Mutations in a nanobody designed against RidA

The target was the enamine deaminase RidA (YjgF/YER057c/UK114 family) from Actinomycetes: MGKVIQMERTPINPWSWSVTLGFDQATLVEGHRRQLVCSGQDAVDANGTPLHPDDMAAQIELAMDNLQEVLDGAEMTLANVVRLNVYSTDVDELFKHFPLITERFGGNRFATSVLGVARLAAPQLKVLLEATAVD

The starting nanobody, numbered sequentially like the target, was: EVQLQASGGGLVQPGGSLRLSCAASGINIGLVVMSWYRQAPGKQREVVATIVFMGITEYQDSVEGRFTISRDMAKNTVYLQMNSLKPEDTAVYFCNARYARKGGAEYWGQGTQVTVSS

Here is the predicted structure of the unmutated complex.
């Protein structure tokens, strides 16, 4: 006797503080068919050239656009993301613009970490998004 | 419907204090950019203080050290504590909420008058 195979995602929040900031303490995923593990997405054009130096907001927008392109390549959307790591060379500056990221996800919540790093691969880049998506 | 209800204005002597409140409904103040603006007679409206994700704050130079923006997430309410008030702080104060994305919605509360005079 088998159950109907359907992907389920359950937010796990022993505490509620992260919910008001748009993320969950964990995302439990059960019964998914595919998992997309993305490389980091940052503010580069189609040739890999960094754009928008010194402009955190523009870099976030382009990194989010690039993430969406990668997801589209697997016929997924931002709604399929269950984990996001955000790396930045300036976390305080990132936080000033962080609603740009949460708004792109449309209020969807999932597991998120934000980390400061000394630099990204290209010195002009200030932010990188690393996602895992499922369906 | 998003609503921002600002309150707490009044008449105060120089050196005094006031606390403004902005009760928000229909919007999560933790996920948007919340600001206090002010507009003095004959002047353009200007941003005074901003609070955003993780409690990051910014202040206009003329009020830094005297004003403190804060919030209570459980009440979905933003505050402006104004200390050491000066006559030049006299203005109508407005609460503002906006989505950060280009073209994102912006909401204004009705103003609350702050008057600083001897």
């Amino acid at each position: 006797m088998g159950k109907v195979i359907q992907m389920e995602r359950t937010p796990i929040n022993p505490w509620s503080w992260s919910v008001t900031l748009g993320f969950d303490q964990a995302t439990l995923v059960e019964g998914h068919r595919r998992q997309l593990v993305c490389s980091g997405q940052d503010a580069v054009d189609a040739n890999g050239t960094p754009l928008h130096p010194d402009d955190m907001a523009a870099q976030i927008e382009l990194a989010m656009d690039n993430l969406q392109e990668v997801l589209d390549g697997a016929e997924m959307t931002l709604a399929n993301v269950v984990r996001l790591n955000v790396y930045s060379t300036d976390v305080d500056e990132l936080f000033k613009h962080f609603p740009l990221i949460t708004e792109r996800f449309g209020g969807n919540r999932f597991a998120t970490s934000v980390l400061g790093v000394a630099r990204l691969a290209a010195p002009q880049l200030k932010v990188l998004l690393e996602a895992t998506a499922v369906d | 419907e998003v609503q921002l209800q600002a309150s707490g204005g009044g008449l105060v002597q120089p050196g005094g204090s006031l606390r403004l409140s902005c009760a928000a409904s229909g919007i999560n103040i933790g996920l948007v950019v919340m600001s206090w603006y002010r507009q003095a007679p004959g002047k353009q409206r200007e941003v005074v203080a901003t609070i955003v994700f993780m409690g990051i704050t910014e202040y206009q130079d003329s009020v830094e050290g005297r004003f403190t923006i804060s919030r209570d997430m459980a009440k979905n309410t933003v505050y402006l504590q104004m200390n050491s008030l000066k006559p030049e702080d006299t203005a109508v104060y407005f609460c503002n909420a906006r989505y950060a994305r280009k073209g994102g919605a912006e909401y204004w509360g009705q103003g609350t008058q702050v008057t600083v005079s001897s």

All structures and binding effects here were computed, and none was measured.

1. The first candidate carried M54Y in the nanobody's CDR2, where methionine lay against the target's L21 and F95. The mutation was predicted to lower affinity sharply. No reliable pose emerged, so the starting sequence remained the working design. A rigid ring may have been hard to accommodate with the neighboring binder residues as they stood.

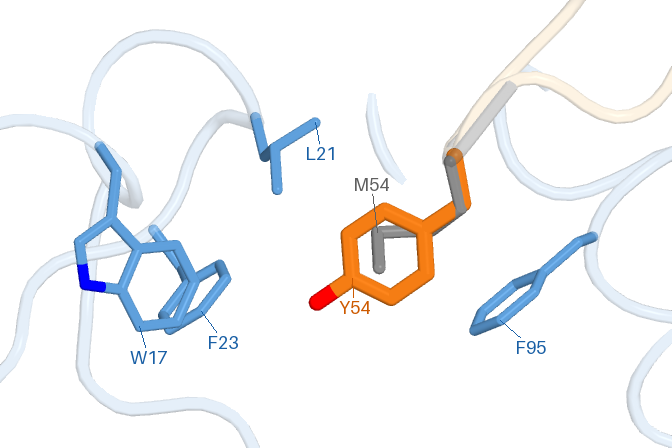
M54Y is shown with the old side chain in gray, the new one in orange, and target residues W17, L21, F23 and F95 in blue. Here and below, any dashes link polar atoms that lie close in one sampled model; the discussion ignores those that don't recur across predictions.

2. M54I replaced the same methionine, with its contacts to target L21 and F95, by a shorter, branched side chain. Judged against the working design, it diminished predicted binding and was dropped. Its pose was also uncertain. Isoleucine is just as nonpolar as methionine, so reach or shape was the likelier problem.

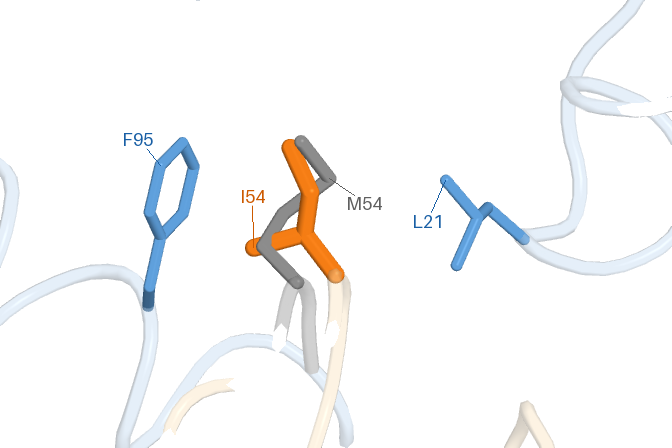
M54I is shown beside target residues L21 and F95.

3. Next came V52F+M54Y+A100M. In CDR2, V52 touched target K96 and P99, and M54 touched L21 and F95. In CDR3, A100 rested on target P99 and L100, its backbone hydrogen-bonded to E103. Modelled binding improved, and this became the working design. F52 retained only K96, Y54 took over methionine's contacts, and M100 kept alanine's while also reaching H97. The longer side chain at 100 plausibly covered more of the target helix, though no mutation could be credited individually. M54Y had been costly alone, so its effect evidently depended on its companions.

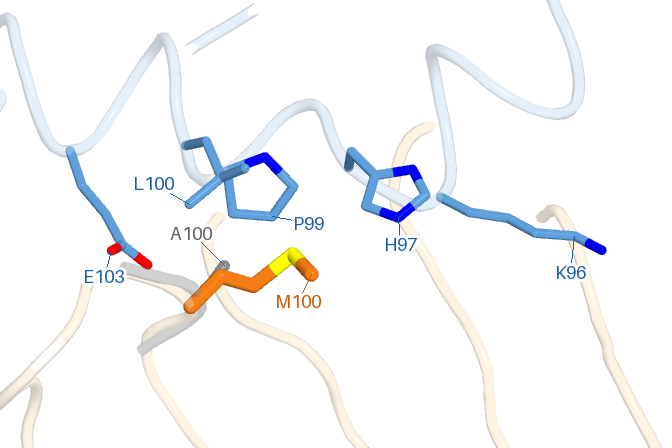
A100M is shown with target residues K96, H97, P99, L100 and E103.

4. G30V+F52G+E58I altered CDR1 and CDR2. G30 only grazed target T20 and L21, F52 leaned on K96, and E58 both lay against that lysine and formed a salt bridge with it. The combination was predicted to weaken binding greatly and was discarded. It could not be placed with confidence. Target K96 probably suffered twice, losing a ring against its aliphatic stem and a countercharge at its tip.

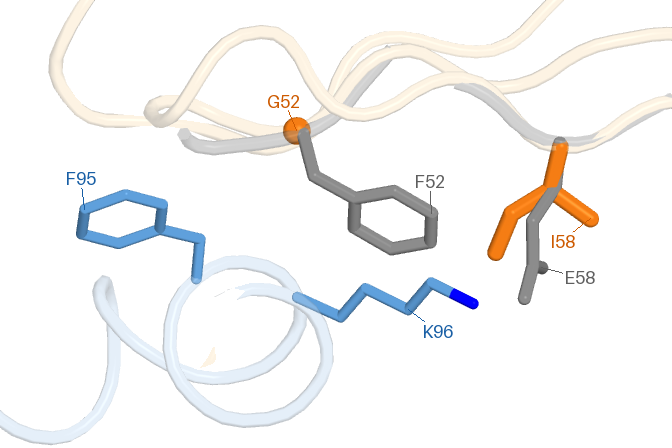
E58I and F52G are shown near target F95 and K96, with the variant laid onto the earlier design's pose.

5. In G30A+Y54F+I56T, the glycine again sat at the edge of target T20 and L21, while Y54 contacted L21 and F95, and CDR2's I56 contacted D92, F95 and K96. Against the working design, computed binding was much poorer, and the candidate was set aside. No dependable pose was found. Threonine would offer target F95 less nonpolar surface, but the missing hydroxyl at 54 or the added methyl at 30 could also have mattered.

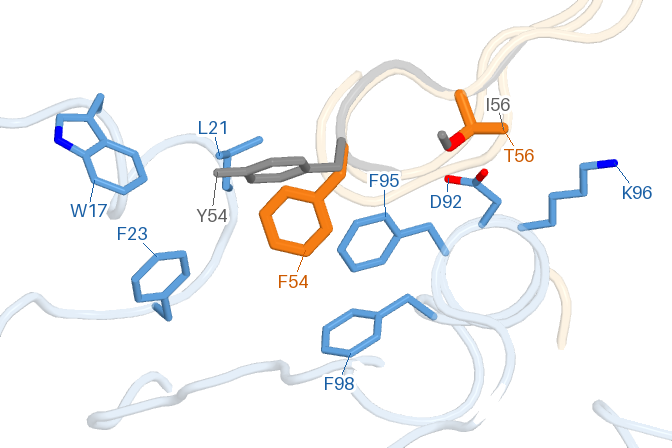
Y54F and I56T are shown among target residues including L21, D92, F95 and K96.

6. F53M+E58Y replaced the CDR2 ring that sat among target L21, F95 and F98, along with the glutamate paired with K96. Predicted binding fell steeply, so neither mutation was kept. The model settled on no clear arrangement. Methionine may have filled the hydrophobic patch less well than a flat ring, and tyrosine could not supply the lost negative charge.

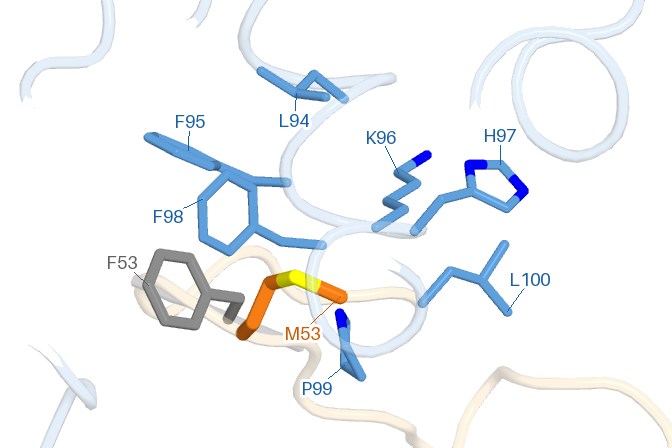
F53M is shown near target F95, F98 and P99, with the variant laid onto the earlier design's pose.

7. L31F+V32I+F53V followed. In CDR1, L31 touched target L21 and V32 had no consistent partner, while F53 in CDR2 met L21, F95 and F98. Together the mutations were expected to lower affinity substantially, and the working design stood. The pose was unresolved. Valine was probably too short to span the ring's partners, although the bulkier CDR1 residues may have contributed.

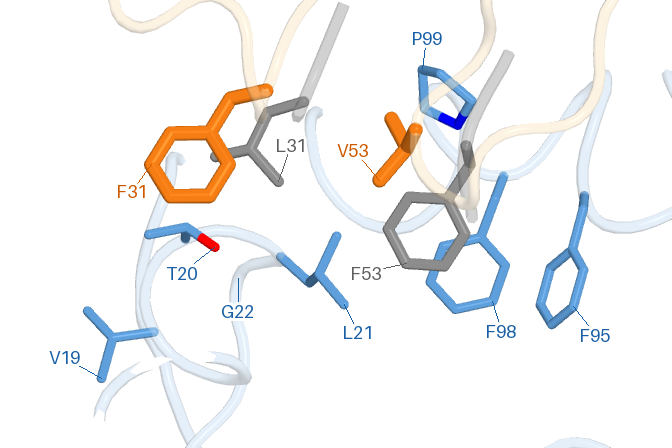
L31F and F53V are shown with target residues including L21, G22, F95 and F98.

8. L31Q+M100A changed the leucine on target L21 and the methionine that covered H97, P99 and L100 and made a backbone hydrogen bond to E103. Relative to the working design, modelled binding was greatly diminished, and the pair was rejected. There was no trustworthy pose to inspect. Glutamine would put a polar amide against the target's leucine, and restoring alanine would presumably give up H97.

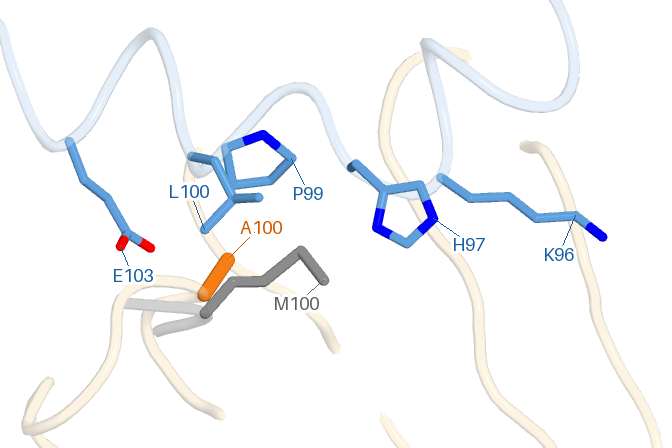
M100A is shown with target residues K96, H97, P99, L100 and E103.

9. F52V+I56Y+M100G involved the ring on target K96, the isoleucine on D92, F95 and K96, and the methionine along H97, P99 and L100. Predicted binding was far weaker, and nothing was carried forward. No convincing complex formed. The candidate left Y54 without either mutation that had arrived with it, which may have recreated the first candidate's difficulty. Glycine's flexibility or the bulk of Y56 could equally have been responsible.

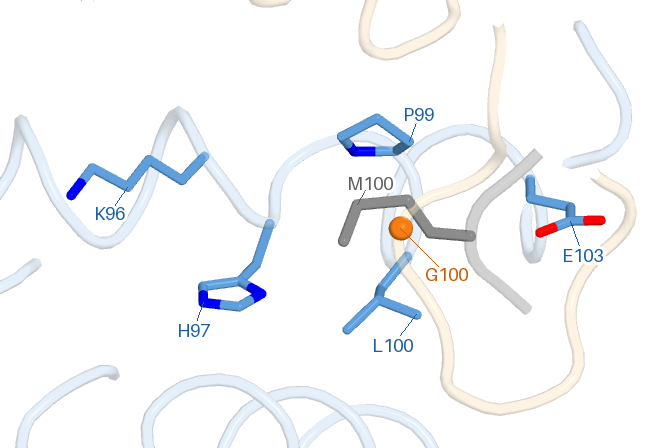
M100G is shown with target residues K96, H97, P99, L100 and E103.

10. N28D+F52Y made two conservative substitutions. In CDR1, N28 hydrogen-bonded to the backbone of target T20, and in CDR2, F52 rested on K96. The pair lowered predicted affinity and was not retained. Y52 still lay against K96, but D28 scarcely reached T20. Aspartate lacks asparagine's amide hydrogen-bond donor, making the lost bond the likelier cause, though the two mutations were not separated.

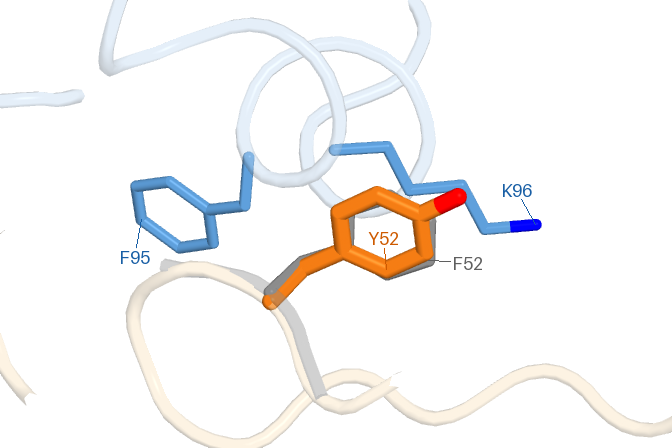
F52Y is shown beside target residues F95 and K96.

11. N28Y changed only the asparagine bonded to the target's T20 backbone. Compared with the working design, it gave weaker computed binding, so asparagine stayed. Y28 made contact with T20 but formed no hydrogen bond. As with aspartate, this suggested that the specific polar interaction was worth more than simple proximity.

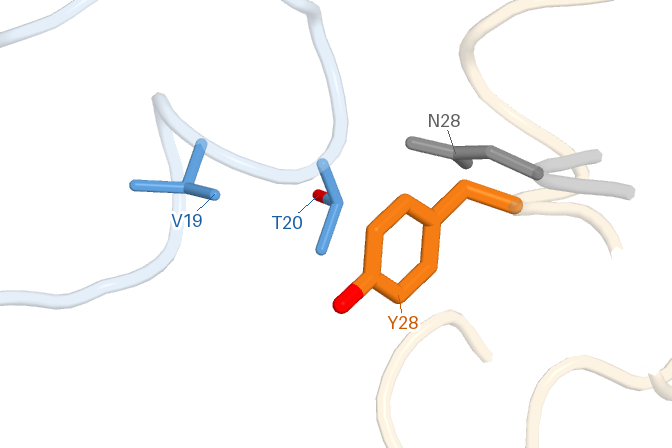
N28Y is shown beside target residues V19 and T20.

12. R101M was in CDR3, where the arginine's only steady contact was a backbone hydrogen bond to target E103. Binding was predicted to improve, and the candidate became the working design. M101 preserved that bond and laid its side chain against target E103 and R104. It probably suited the aliphatic parts of those residues, and removing a positive charge near R104 may also have helped.

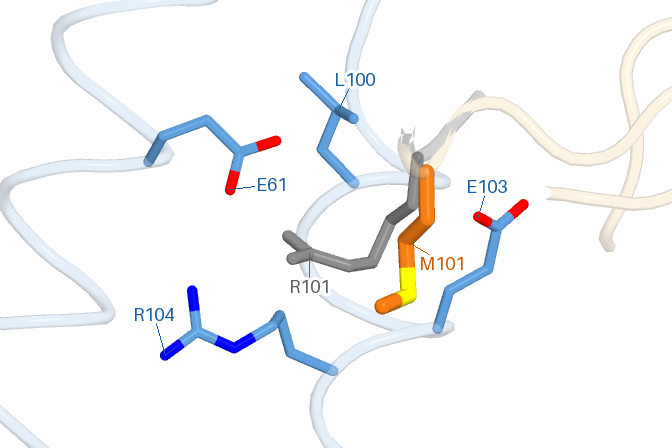
R101M is shown with target residues E61, L100, E103 and R104.

13. N28G+F52W removed the side chain bonded to target T20 and enlarged the ring on K96. The expected effect was a large drop in affinity, and both mutations were abandoned. The binder had no well-defined position. Losing the hydrogen bond would fit the earlier results at 28, while tryptophan may have crowded CDR2.

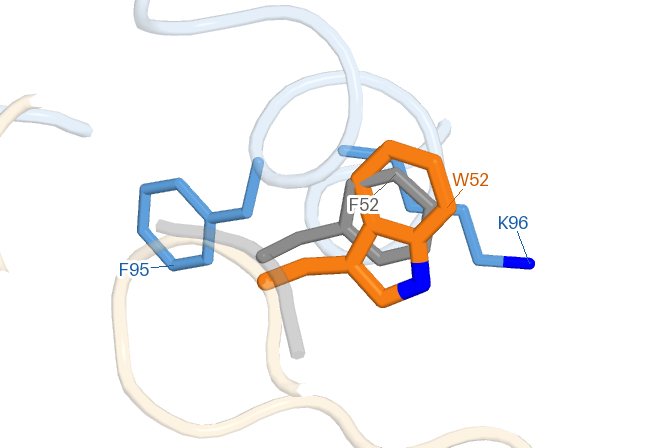
F52W is shown beside target residues F95 and K96.

14. G30F+F53Y replaced the glycine that just brushed target T20 and added a hydroxyl to the ring among L21, F95 and F98. Judged against the working design, the pair greatly improved predicted binding and was adopted. F30 settled onto T20 and L21, while Y53 kept the ring's contacts and hydrogen-bonded to the L21 backbone. Elsewhere, binder L31 gained target G22, and framework M73 gained W17. The two mutations seemed to tighten the grip around one target helix, though their shares were unknown. The earlier candidates with valine or alanine at 30 had carried other mutations, so they had said little about the room available there.

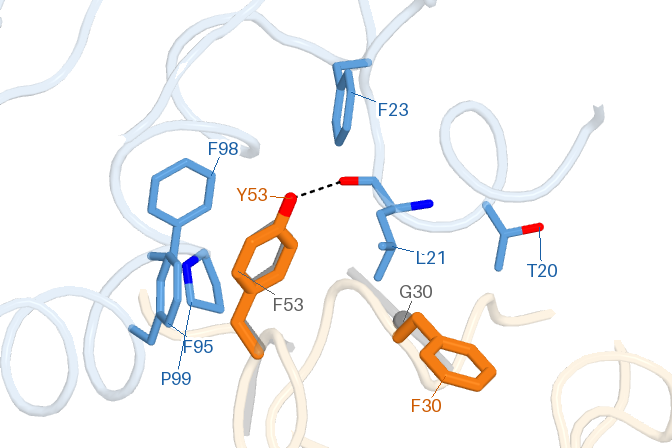
F53Y and G30F are shown with target residues including T20, L21, F95 and F98.

15. Y53L replaced the tyrosine that touched target L21, F95 and F98 and bonded to the L21 backbone. Modelled binding declined, and tyrosine was retained. L53 held on to F95 and F98 but lost L21 entirely, and binder I56 lost its contact with F95. Together with the methionine and valine candidates, this suggested that an aromatic ring was best suited to bridging the two target helices.

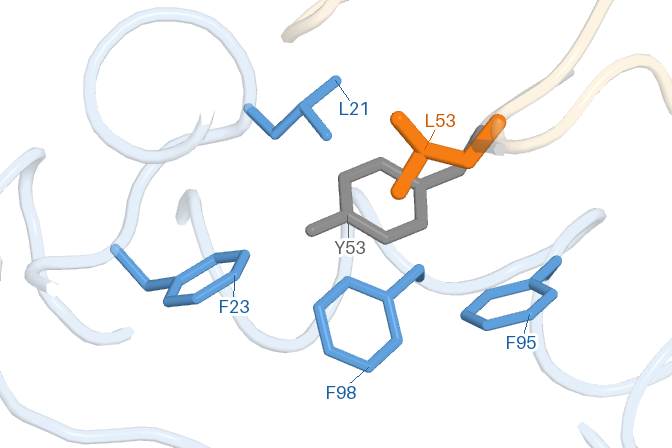
Y53L is shown with target residues L21, F23, F95 and F98.

The best design came from candidate 14 and carried G30F+V52F+F53Y+M54Y+A100M+R101M. It had a confidently modelled interface and far better predicted binding than the start: EVQLQASGGGLVQPGGSLRLSCAASGINIFLVVMSWYRQAPGKQREVVATIFYYGITEYQDSVEGRFTISRDMAKNTVYLQMNSLKPEDTAVYFCNARYMMKGGAEYWGQGTQVTVSS

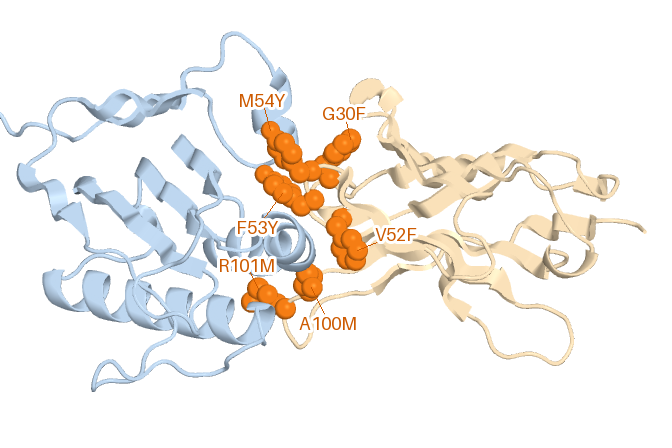
The final complex is shown with the target in pale blue, the binder in pale orange, and side chains that differ from the start as orange spheres.

The predictions favored a binder that covered the hydrophobic patch of target L21, F95 and F98 and secured its edges with polar bonds. At the center, they favored tyrosine at binder position 53, whose ring spanned the patch while it hydrogen-bonded to the L21 backbone. Nonpolar F30 and L31 covered target L21, and I56 covered F95. Y54 touched both but was favored only alongside F52 and M100. At the edges, the preferred arrangement had binder N28 bonded to the T20 backbone, with F52 and acidic E58 meeting target K96. In CDR3, long, uncharged methionines at 100 and 101 followed the target helix from H97 to E103, keeping their backbone hydrogen bonds to E103 beside binder Y99.

The predictions argued against replacing N28, putting an aliphatic residue at 53, or changing M54 in isolation. Candidates that removed the charge at 58, replaced F52, L31 or I56, or shortened M100 also fared poorly, but each carried several mutations, so those cautions were less certain.